Scientist: The target is a four helix bundle protein from Gemmatimonadota, possibly just one domain of it, and the binder is a 92-residue minibinder.

Target sequence: MYTAAYYGVRSPNLICAVSLPMASYERFAAWKLSYDLALKVYDATDSFPSSELYGLTSQIRRAAFSVAANIAEGAAKRGRREFRRYLDIALGSITEVEVALRLARDRRYLTHEAWEQLERLRNHAGAVTWRLYQAVR

Starting binder: MLSKKERARKLKERFEKEFGLNAESIKKLLKAMREQLEIMDKGAEKAEKESSGGFSGFFAKFLEAYQERQRKRMRRRIKIFERILKIFEEEE

Modelled complex:
């Protein structure tokens, strides 16, 4: 498994980067990470107070499901332009998850450790989706 | 040129081979989304009972509209994944 940090930091192998004209890793990783993010957000928010049902709980779950949904819908598209539009929407939803996770931490609905794990996953999903977005030009 | 079944088979192959998207993952997401919608429906029922009791009646209408909008958005997501799941089931 390749991470954005590993690939970007090590970029001394520019020939390898140039010889990867397809975004095959990014396609597989974008779905896998967005799927994992959606389910882990759902599980982590199960213990949020019921007063947040239509507030933070609903908002973060909707945003996380939207990441997965837009990648899946984009995968069904035949044109690169349409696929790219769905990836752009997914990136916006990933940003919404980041804001909602920060709020959940600040409200102490998440321990710092739980927030770190979710934020790391969110950031990884974002980095891969961004690289896919750039590669689908 | 391609039949409906041939288009579905090709789309299923793209999902699986290029993205690793499969019926199992879609079913798990659908389960989570349907559970959330159920919780939201029950929450809306409680809010309606509480709003009948006074001052909050004016703001209760705005809250009900917001909540219904959020439930509609969740239903739309569920339908998207239901259509995707059908692609996998039509190949069986």
């Amino acid at each position: 498994m390749y991470t954005a940090a590993y690939y970007g930091v090590r970029s001394p192998n520019l020939i390898c980067a140039v010889s990867l004209p397809m975004a095959s890793y990014e396609r597989f990783a974008a779905w896998k990470l967005s799927y994992d993010l959606a389910l882990k957000v759902y599980d982590a928010t199960d213990s949020f107070p019921s007063s947040e049902l239509y507030g933070l709980t609903s908002q973060i779950r909707r945003a996380a499901f939207s990441v997965a949904a837009n990648i899946a819908e984009g995968a069904a598209k035949r044109g690169r332009r349409e696929f790219r539009r769905y990836l752009d929407i997914a990136l916006g939803s990933i940003t919404e998850v980041e804001v909602a996770l920060r709020l959940a931490r600040d409200r102490r609905y998440l321990t710092h450790e739980a927030w770190e794990q979710l934020e790391r996953l969110r950031n990884h999903a974002g980095a891969v989706t961004w690289r896919l977005y750039q590669a689908v030009r | 040129m391609l039949s409906k079944k041939e288009r579905a088979r090709k789309l299923k192959e793209r999902f699986e081979k290029e993205f690793g998207l499969n019926a199992e993952s879609i079913k798990k997401l659908l389960k989570a989304m349907r559970e959330q919608l159920e919780i939201m429906d029950k929450g809306a029922e409680k809010a309606e009972k509480e709003s009948s009791g006074g001052f909050s009646g004016f703001f209760a209408k705005f809250l009900e509209a917001y909540q219904e909008r959020q439930r509609k958005r969740m239903r739309r997501r569920i339908k998207i994944f239901e259509r995707i799941l059908k692609i996998f089931e039509e190949e069986e």

Where does the binder sit?

Colleague: Its three helices meet a mostly helical surface. The first lies by the target's R27, A75 and A76, the second runs past the target's W31, Y35, Y42 and F65, and the third faces its R62, S66, A69 and A72. All structures and outcomes here are computed, with no binding experiment behind them. Each mutant is compared with the parent sequence, meaning the best design so far.

Scientist: In the binder's third helix, Q70 only grazes the target's R62. What does Q70K do?

Colleague: Predicted affinity falls sharply. The lysine lies against R62, and the binder loses Q36's hydrogen bond to the target's R61 and F81's contact with the target's W31. Repulsion between the neighboring positive charges probably disturbs the fit.

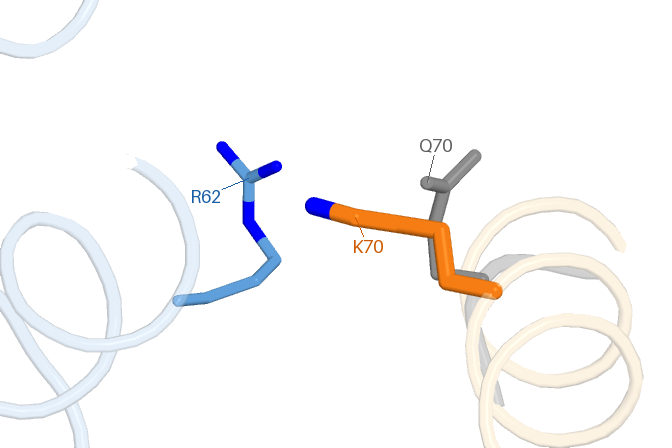
Binder swap Q70K beside target R62, with the old side chain gray, the new one orange and target residues blue. In every panel, a dashed line is a polar contact in that particular model; only those that persist from model to model count as bonds in the text.

Scientist: The binder's F19, in the first helix, rests on the target's R27, A75 and F83. How about F19Y?

Colleague: It ranks about the same, so the parent sequence stays. Tyrosine keeps those contacts and also reaches the target's W31. There seems to be room for a hydroxyl, but little reward for it.

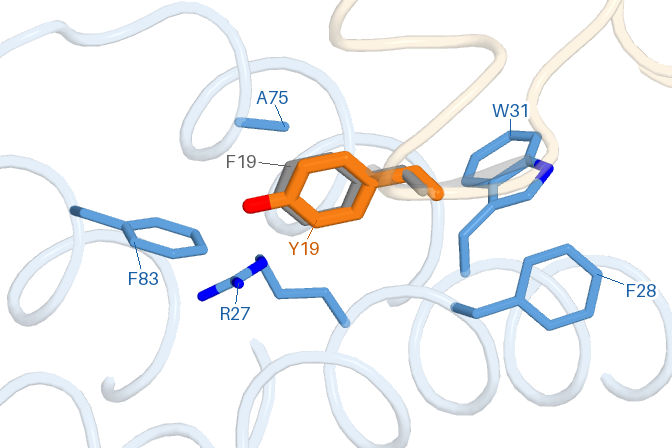
Binder swap F19Y with target R27, F28, W31, A75 and F83.

Scientist: R7V replaces a first-helix arginine that sits near the target's R78, another positive charge. What happens?

Colleague: Predicted affinity holds level, and the swap is not kept. Valine makes no lasting contact with the target. That pairing of like charges apparently costs little, perhaps because both side chains can move aside.

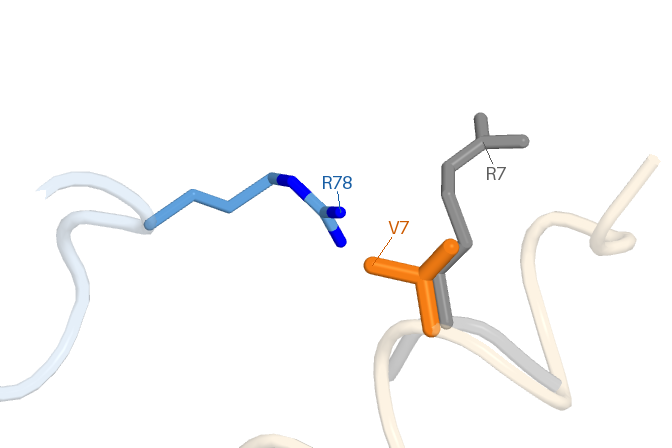
Binder swap R7V near target R78.

Scientist: Take F19L with G20S. The binder's F19 lies on the target's R27, A75 and F83, and G20, in the following loop, brushes the target's F28 and W31.

Colleague: That mutant ranks far worse, with no reliable bound arrangement. Leucine may fill the space less well than an aromatic ring, or the loop may need glycine's flexibility. Either swap could be responsible.

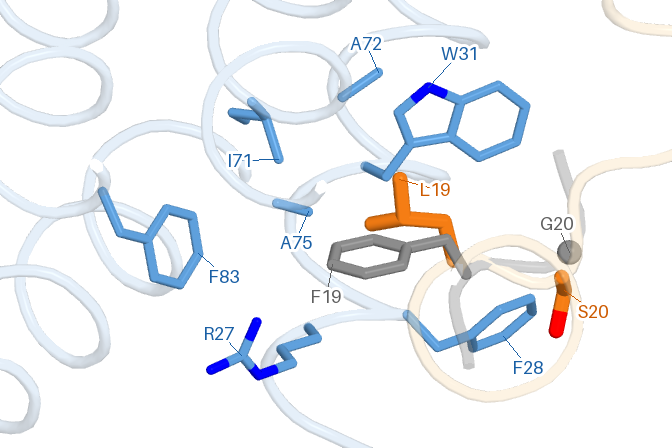
Binder swaps F19L and G20S with target R27, F28, W31, A75 and F83.

Scientist: What about E18V with L29M? In the first helix, E18 makes a backbone hydrogen bond to the target's F28. In the second, L29 nestles among the target's W31, Y35, L39 and F65.

Colleague: Predicted affinity drops steeply, and the binder's placement becomes uncertain. Valine is a poor helix former and might distort that backbone bond, while methionine might fit the hydrophobic patch less snugly. Their effects can't be separated.

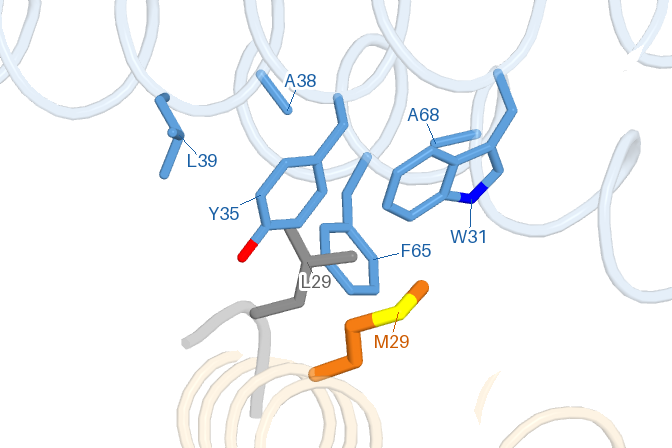
Binder swap L29M among target W31, Y35, L39 and F65.

Scientist: F81, in the binder's third helix, covers the target's W31, A69 and A72. How does F81Y fare?

Colleague: It ranks much worse, and no dependable pose emerges. Alanines leave a shallow, nonpolar surface that suits a plain ring, so an added hydroxyl may be hard to accommodate without shifting the binder.

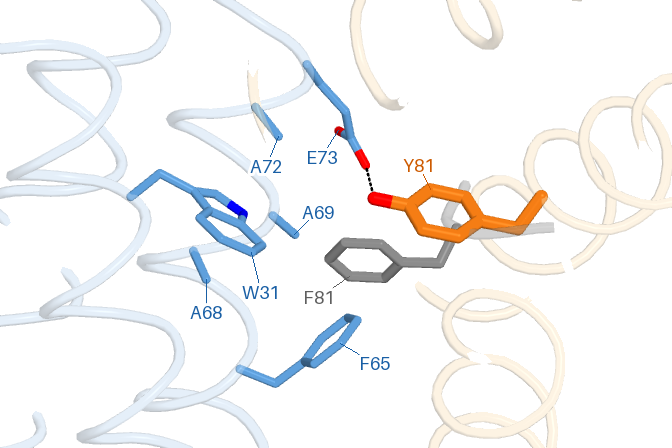
Binder swap F81Y with target W31, A68, A69 and A72.

Scientist: L21Y comes with S25P. The binder's loop residue L21 touches the target's W31, and S25, early in the second helix, touches the target's Y35.

Colleague: There is a large fall in predicted affinity. Both new residues keep those partners, but hydrogen bonds disappear from binder E18 to target F28 and from binder R77 to target S66. A bulkier ring or proline's constrained backbone could be nudging the helices out of position.

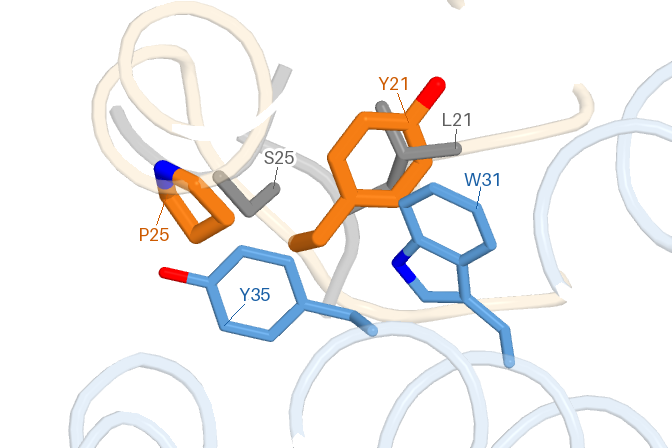
Binder swaps L21Y and S25P with target W31 and Y35.

Scientist: And R14K with L21M? R14, in the first helix, hydrogen bonds to the backbone of the target's A75, and L21 leans on the target's W31.

Colleague: Predicted affinity rises, and this mutant becomes the parent sequence. K14 bonds to the target backbone at both A75 and K77, while M21 reaches the target's A72 as well as W31. Lysine may suit the backbone oxygens where that target helix ends, and flexible methionine may fill the nonpolar space better. Neither can be credited alone.

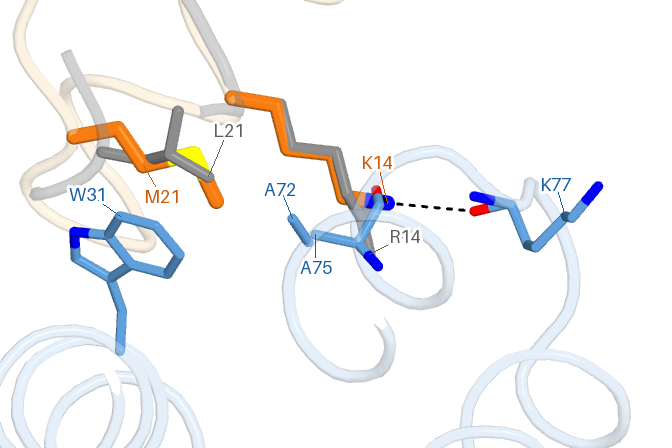
Binder swaps R14K and L21M with target W31, A72, A75 and K77.

Scientist: Consider L11F with K14M, both in the first helix. L11 rests on the target's A76, and K14 makes those backbone bonds.

Colleague: The pair ranks far worse than the new parent sequence, and the model cannot place it with confidence. Methionine's side chain cannot donate lysine's hydrogen bonds, and phenylalanine may crowd A76. Either could explain it.

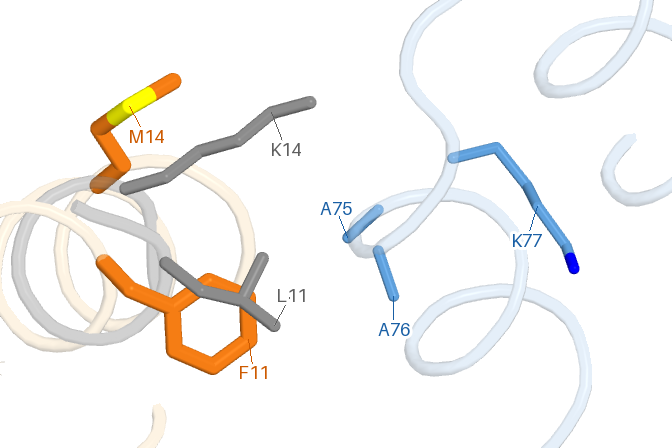
Binder swaps L11F and K14M with target A75, A76 and K77.

Scientist: Suppose I39F is paired with F81Y. In this parent sequence, I39 in the second helix contacts the target's L53 and Y54, and F81 contacts the target's W31, A68, A69 and A72.

Colleague: Predicted affinity falls a long way. F39 leaves L53 and only skims the target's Y54 and R61. Y81 hydrogen bonds to W31 and the A68 backbone, but the binder's K14 loses its bond to the target's K77, and its I26 comes off W31. So the hydroxyl can find partners, though possibly at the expense of the surrounding fit. The swap at 39 may add to the damage.

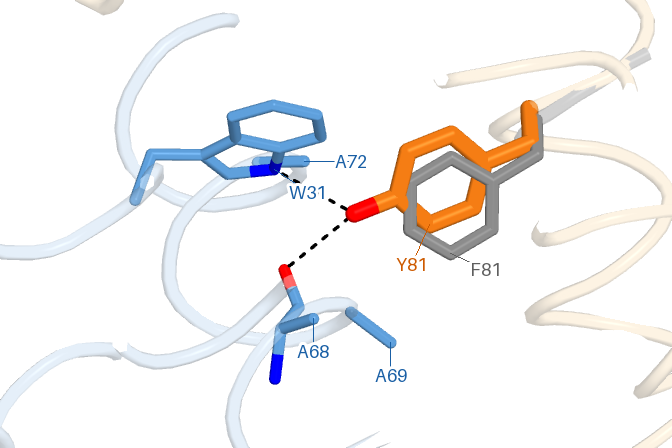
Binder swap F81Y with target W31, A68, A69 and A72.

Scientist: How about F19Y with F81W? F19 now touches the target's R27, W31, I71, A75 and F83, and F81 sits on W31 and the nearby alanines.

Colleague: It ranks worse. Y19 gains a hydrogen bond to R27, and W81 keeps phenylalanine's partners. Some contacts appear elsewhere, but binder K14 lets go of target K77, I26 of target W31, and L29 of target F65. Since F19Y alone was neutral in the earlier parent sequence, tryptophan's bulk is the likelier cause, though that is an inference.

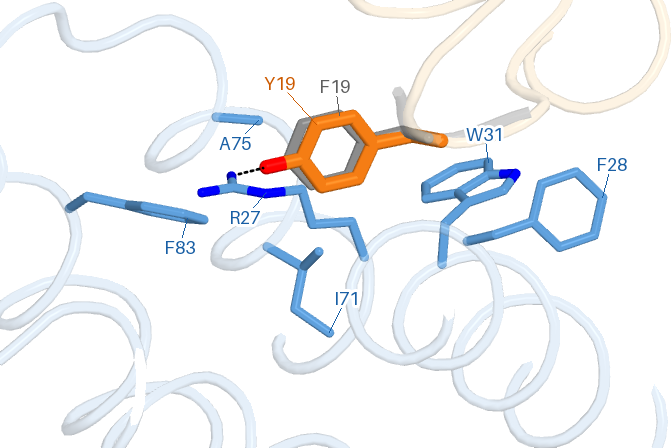
Binder swap F19Y with target R27, W31, I71, A75 and F83.

Scientist: F15Y comes with R76Q. The binder's F15, in the first helix, lies over the target's A75 and A76, and its R76, in the third, forms a salt bridge with the target's E73.

Colleague: Predicted affinity is essentially unchanged, so neither is carried forward. Y15 keeps A75 only, and Q76 has no stable partner. The binder's R73 also moves away from the target's R62. The salt bridge may be worth little, or the changes may offset each other.

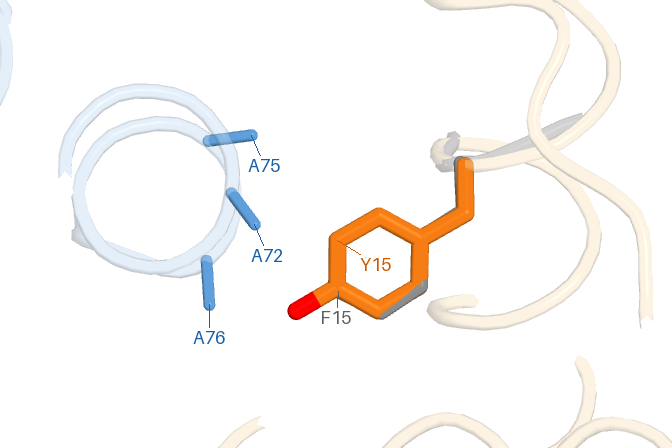
Binder swap F15Y with target A72, A75 and A76.

Scientist: What does M21R do to the loop methionine that sits against the target's W31 and A72?

Colleague: It ranks far worse, without a trustworthy pose. Arginine is long and flexible too, but it would bring a charge into a nonpolar spot, where shedding its water is probably costly.

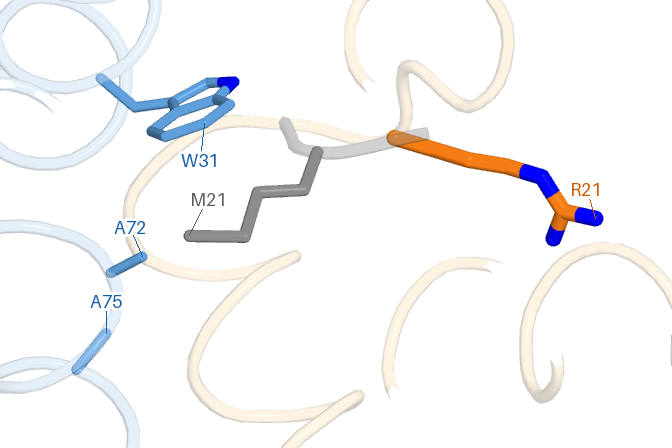
Binder swap M21R with target W31, A72 and A75.

Scientist: The binder's R77, in the third helix, hydrogen bonds to the target's S66 and presses against S66 and A69. What about R77N?

Colleague: This one ranks better and takes over as the parent sequence. Asparagine keeps the S66 bond and the A69 contact. The binder's L29 gains contact with the target's W31 and L39, although some other contacts go, including the salt bridge from binder R76 to target E73. A short, neutral side chain may let the helices settle better while placing less positive charge near the target's R62.

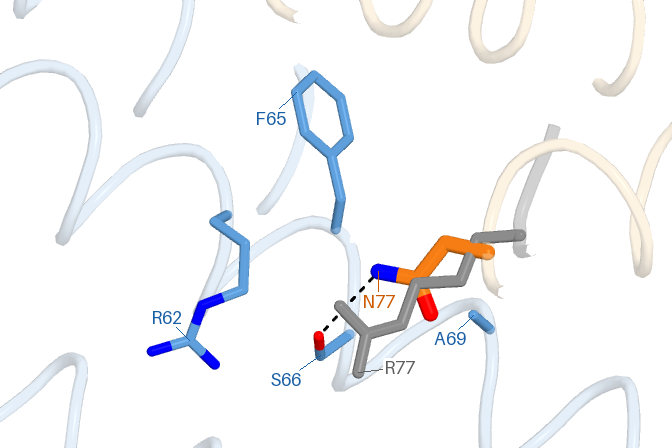
Binder swap R77N with target R62, F65, S66 and A69.

Scientist: M33G removes a second-helix side chain that lies on the target's F65. How does it compare?

Colleague: Predicted affinity hardly moves, and methionine stays. Glycine makes only a glancing contact with F65. The binder's L29, A32 and M74 also cover that ring in the parent sequence, which may make M33 dispensable.

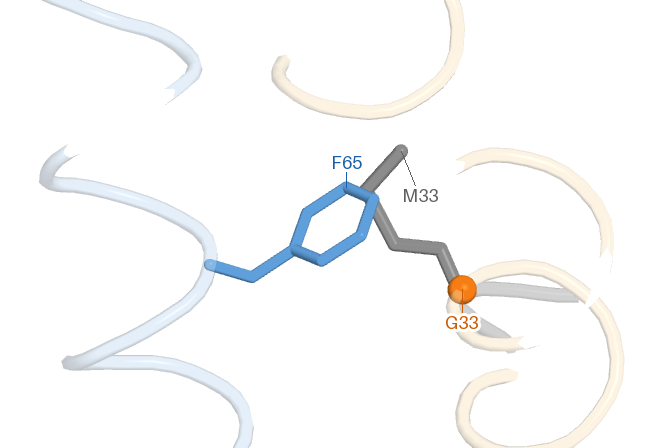
Binder swap M33G beside target F65.

Scientist: Its neighbor A32 touches the target's Y42 and F65. What happens with A32L?

Colleague: The ranking is much the same, so it is not adopted. Leucine touches the same rings. The binder's Y66 gains a hydrogen bond to the target's Q59, while its L29 loses the target's L39. The extra bulk seems to fit without a net benefit.

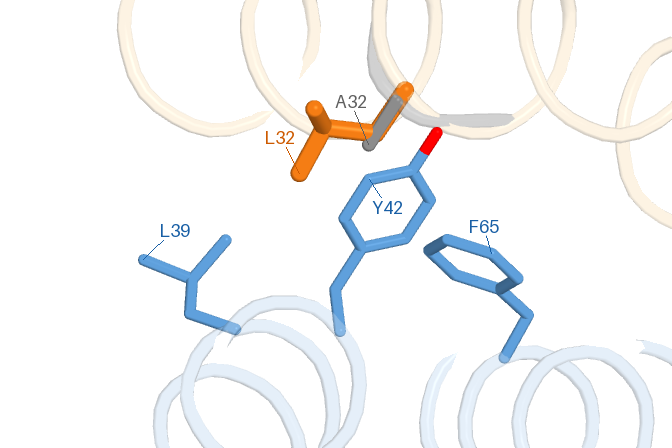
Binder swap A32L with target L39, Y42 and F65.

Scientist: K42E reverses the charge of a second-helix residue that just skirts the target's Y54. What follows?

Colleague: No real change in predicted affinity, and lysine stays. Glutamate lies against Y54, and the binder's R73 forms a salt bridge with the target's E96. The contacts don't explain why those gains bring no improvement.

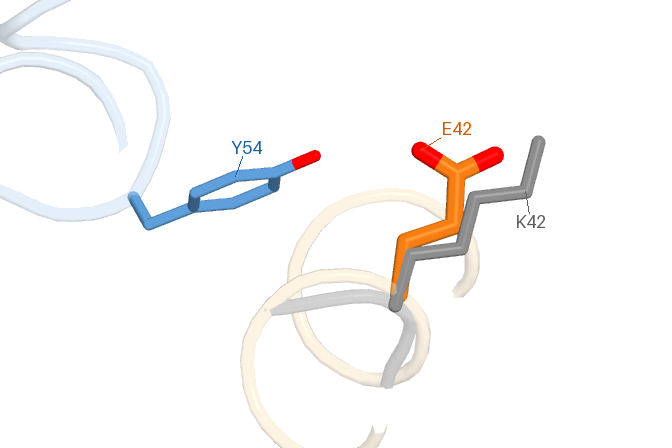
Binder swap K42E beside target Y54.

Scientist: And A8T, in the first helix, where the alanine has no consistent contact with the target?

Colleague: It ranks level with the parent sequence and is not kept. Threonine makes no lasting contact either, as expected for a position away from the interface.

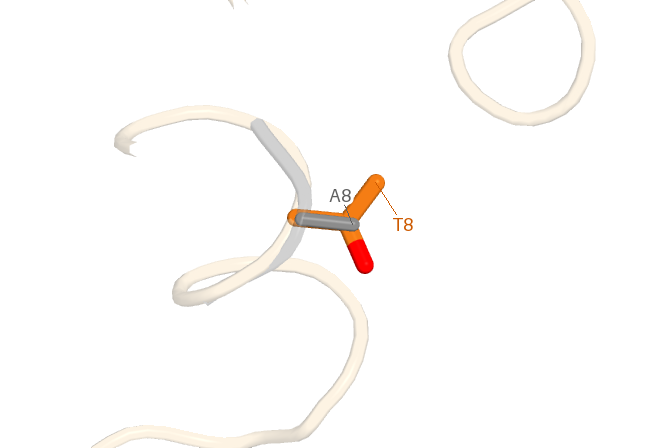
Binder swap A8T, with no target residue close enough to draw.

Scientist: Which design comes out best overall?

Colleague: The one carrying R14K, L21M and R77N. It ranks better than the start, and its interface is predicted with confidence.

Final binder: MLSKKERARKLKEKFEKEFGMNAESIKKLLKAMREQLEIMDKGAEKAEKESSGGFSGFFAKFLEAYQERQRKRMRRNIKIFERILKIFEEEE

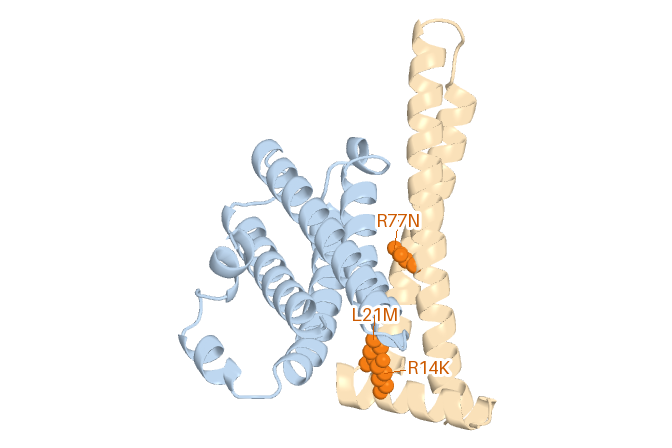
The whole final complex, target pale blue and binder pale orange, with side chains that differ from the start as orange spheres.

Scientist: So what does this target want from a binder?

Colleague: The predictions favor a close nonpolar fit around the target's W31, F65 and the alanines from A68 to A76. On the binder, that means phenylalanine at 81, phenylalanine or tyrosine at 19, and methionine at 21. Leucines at 11 and 29 and isoleucine at 39 look worth keeping, although each was changed only in a pair.

For polar contacts, they favor lysine at binder position 14 to meet the target backbone at A75 and K77, a gain seen together with M21. They also favor a compact, neutral hydrogen bonder, asparagine, at binder position 77 for the target's S66. Binder positions 7, 8, 32, 33 and 42 tolerate the swaps tried.

They argue against lysine at binder position 70 beside the target's R62, arginine at 21, and tyrosine or probably tryptophan at 81. Changes in and around the loop after the first helix also call for care, especially replacing G20 or putting proline at 25, though both verdicts rest on paired swaps.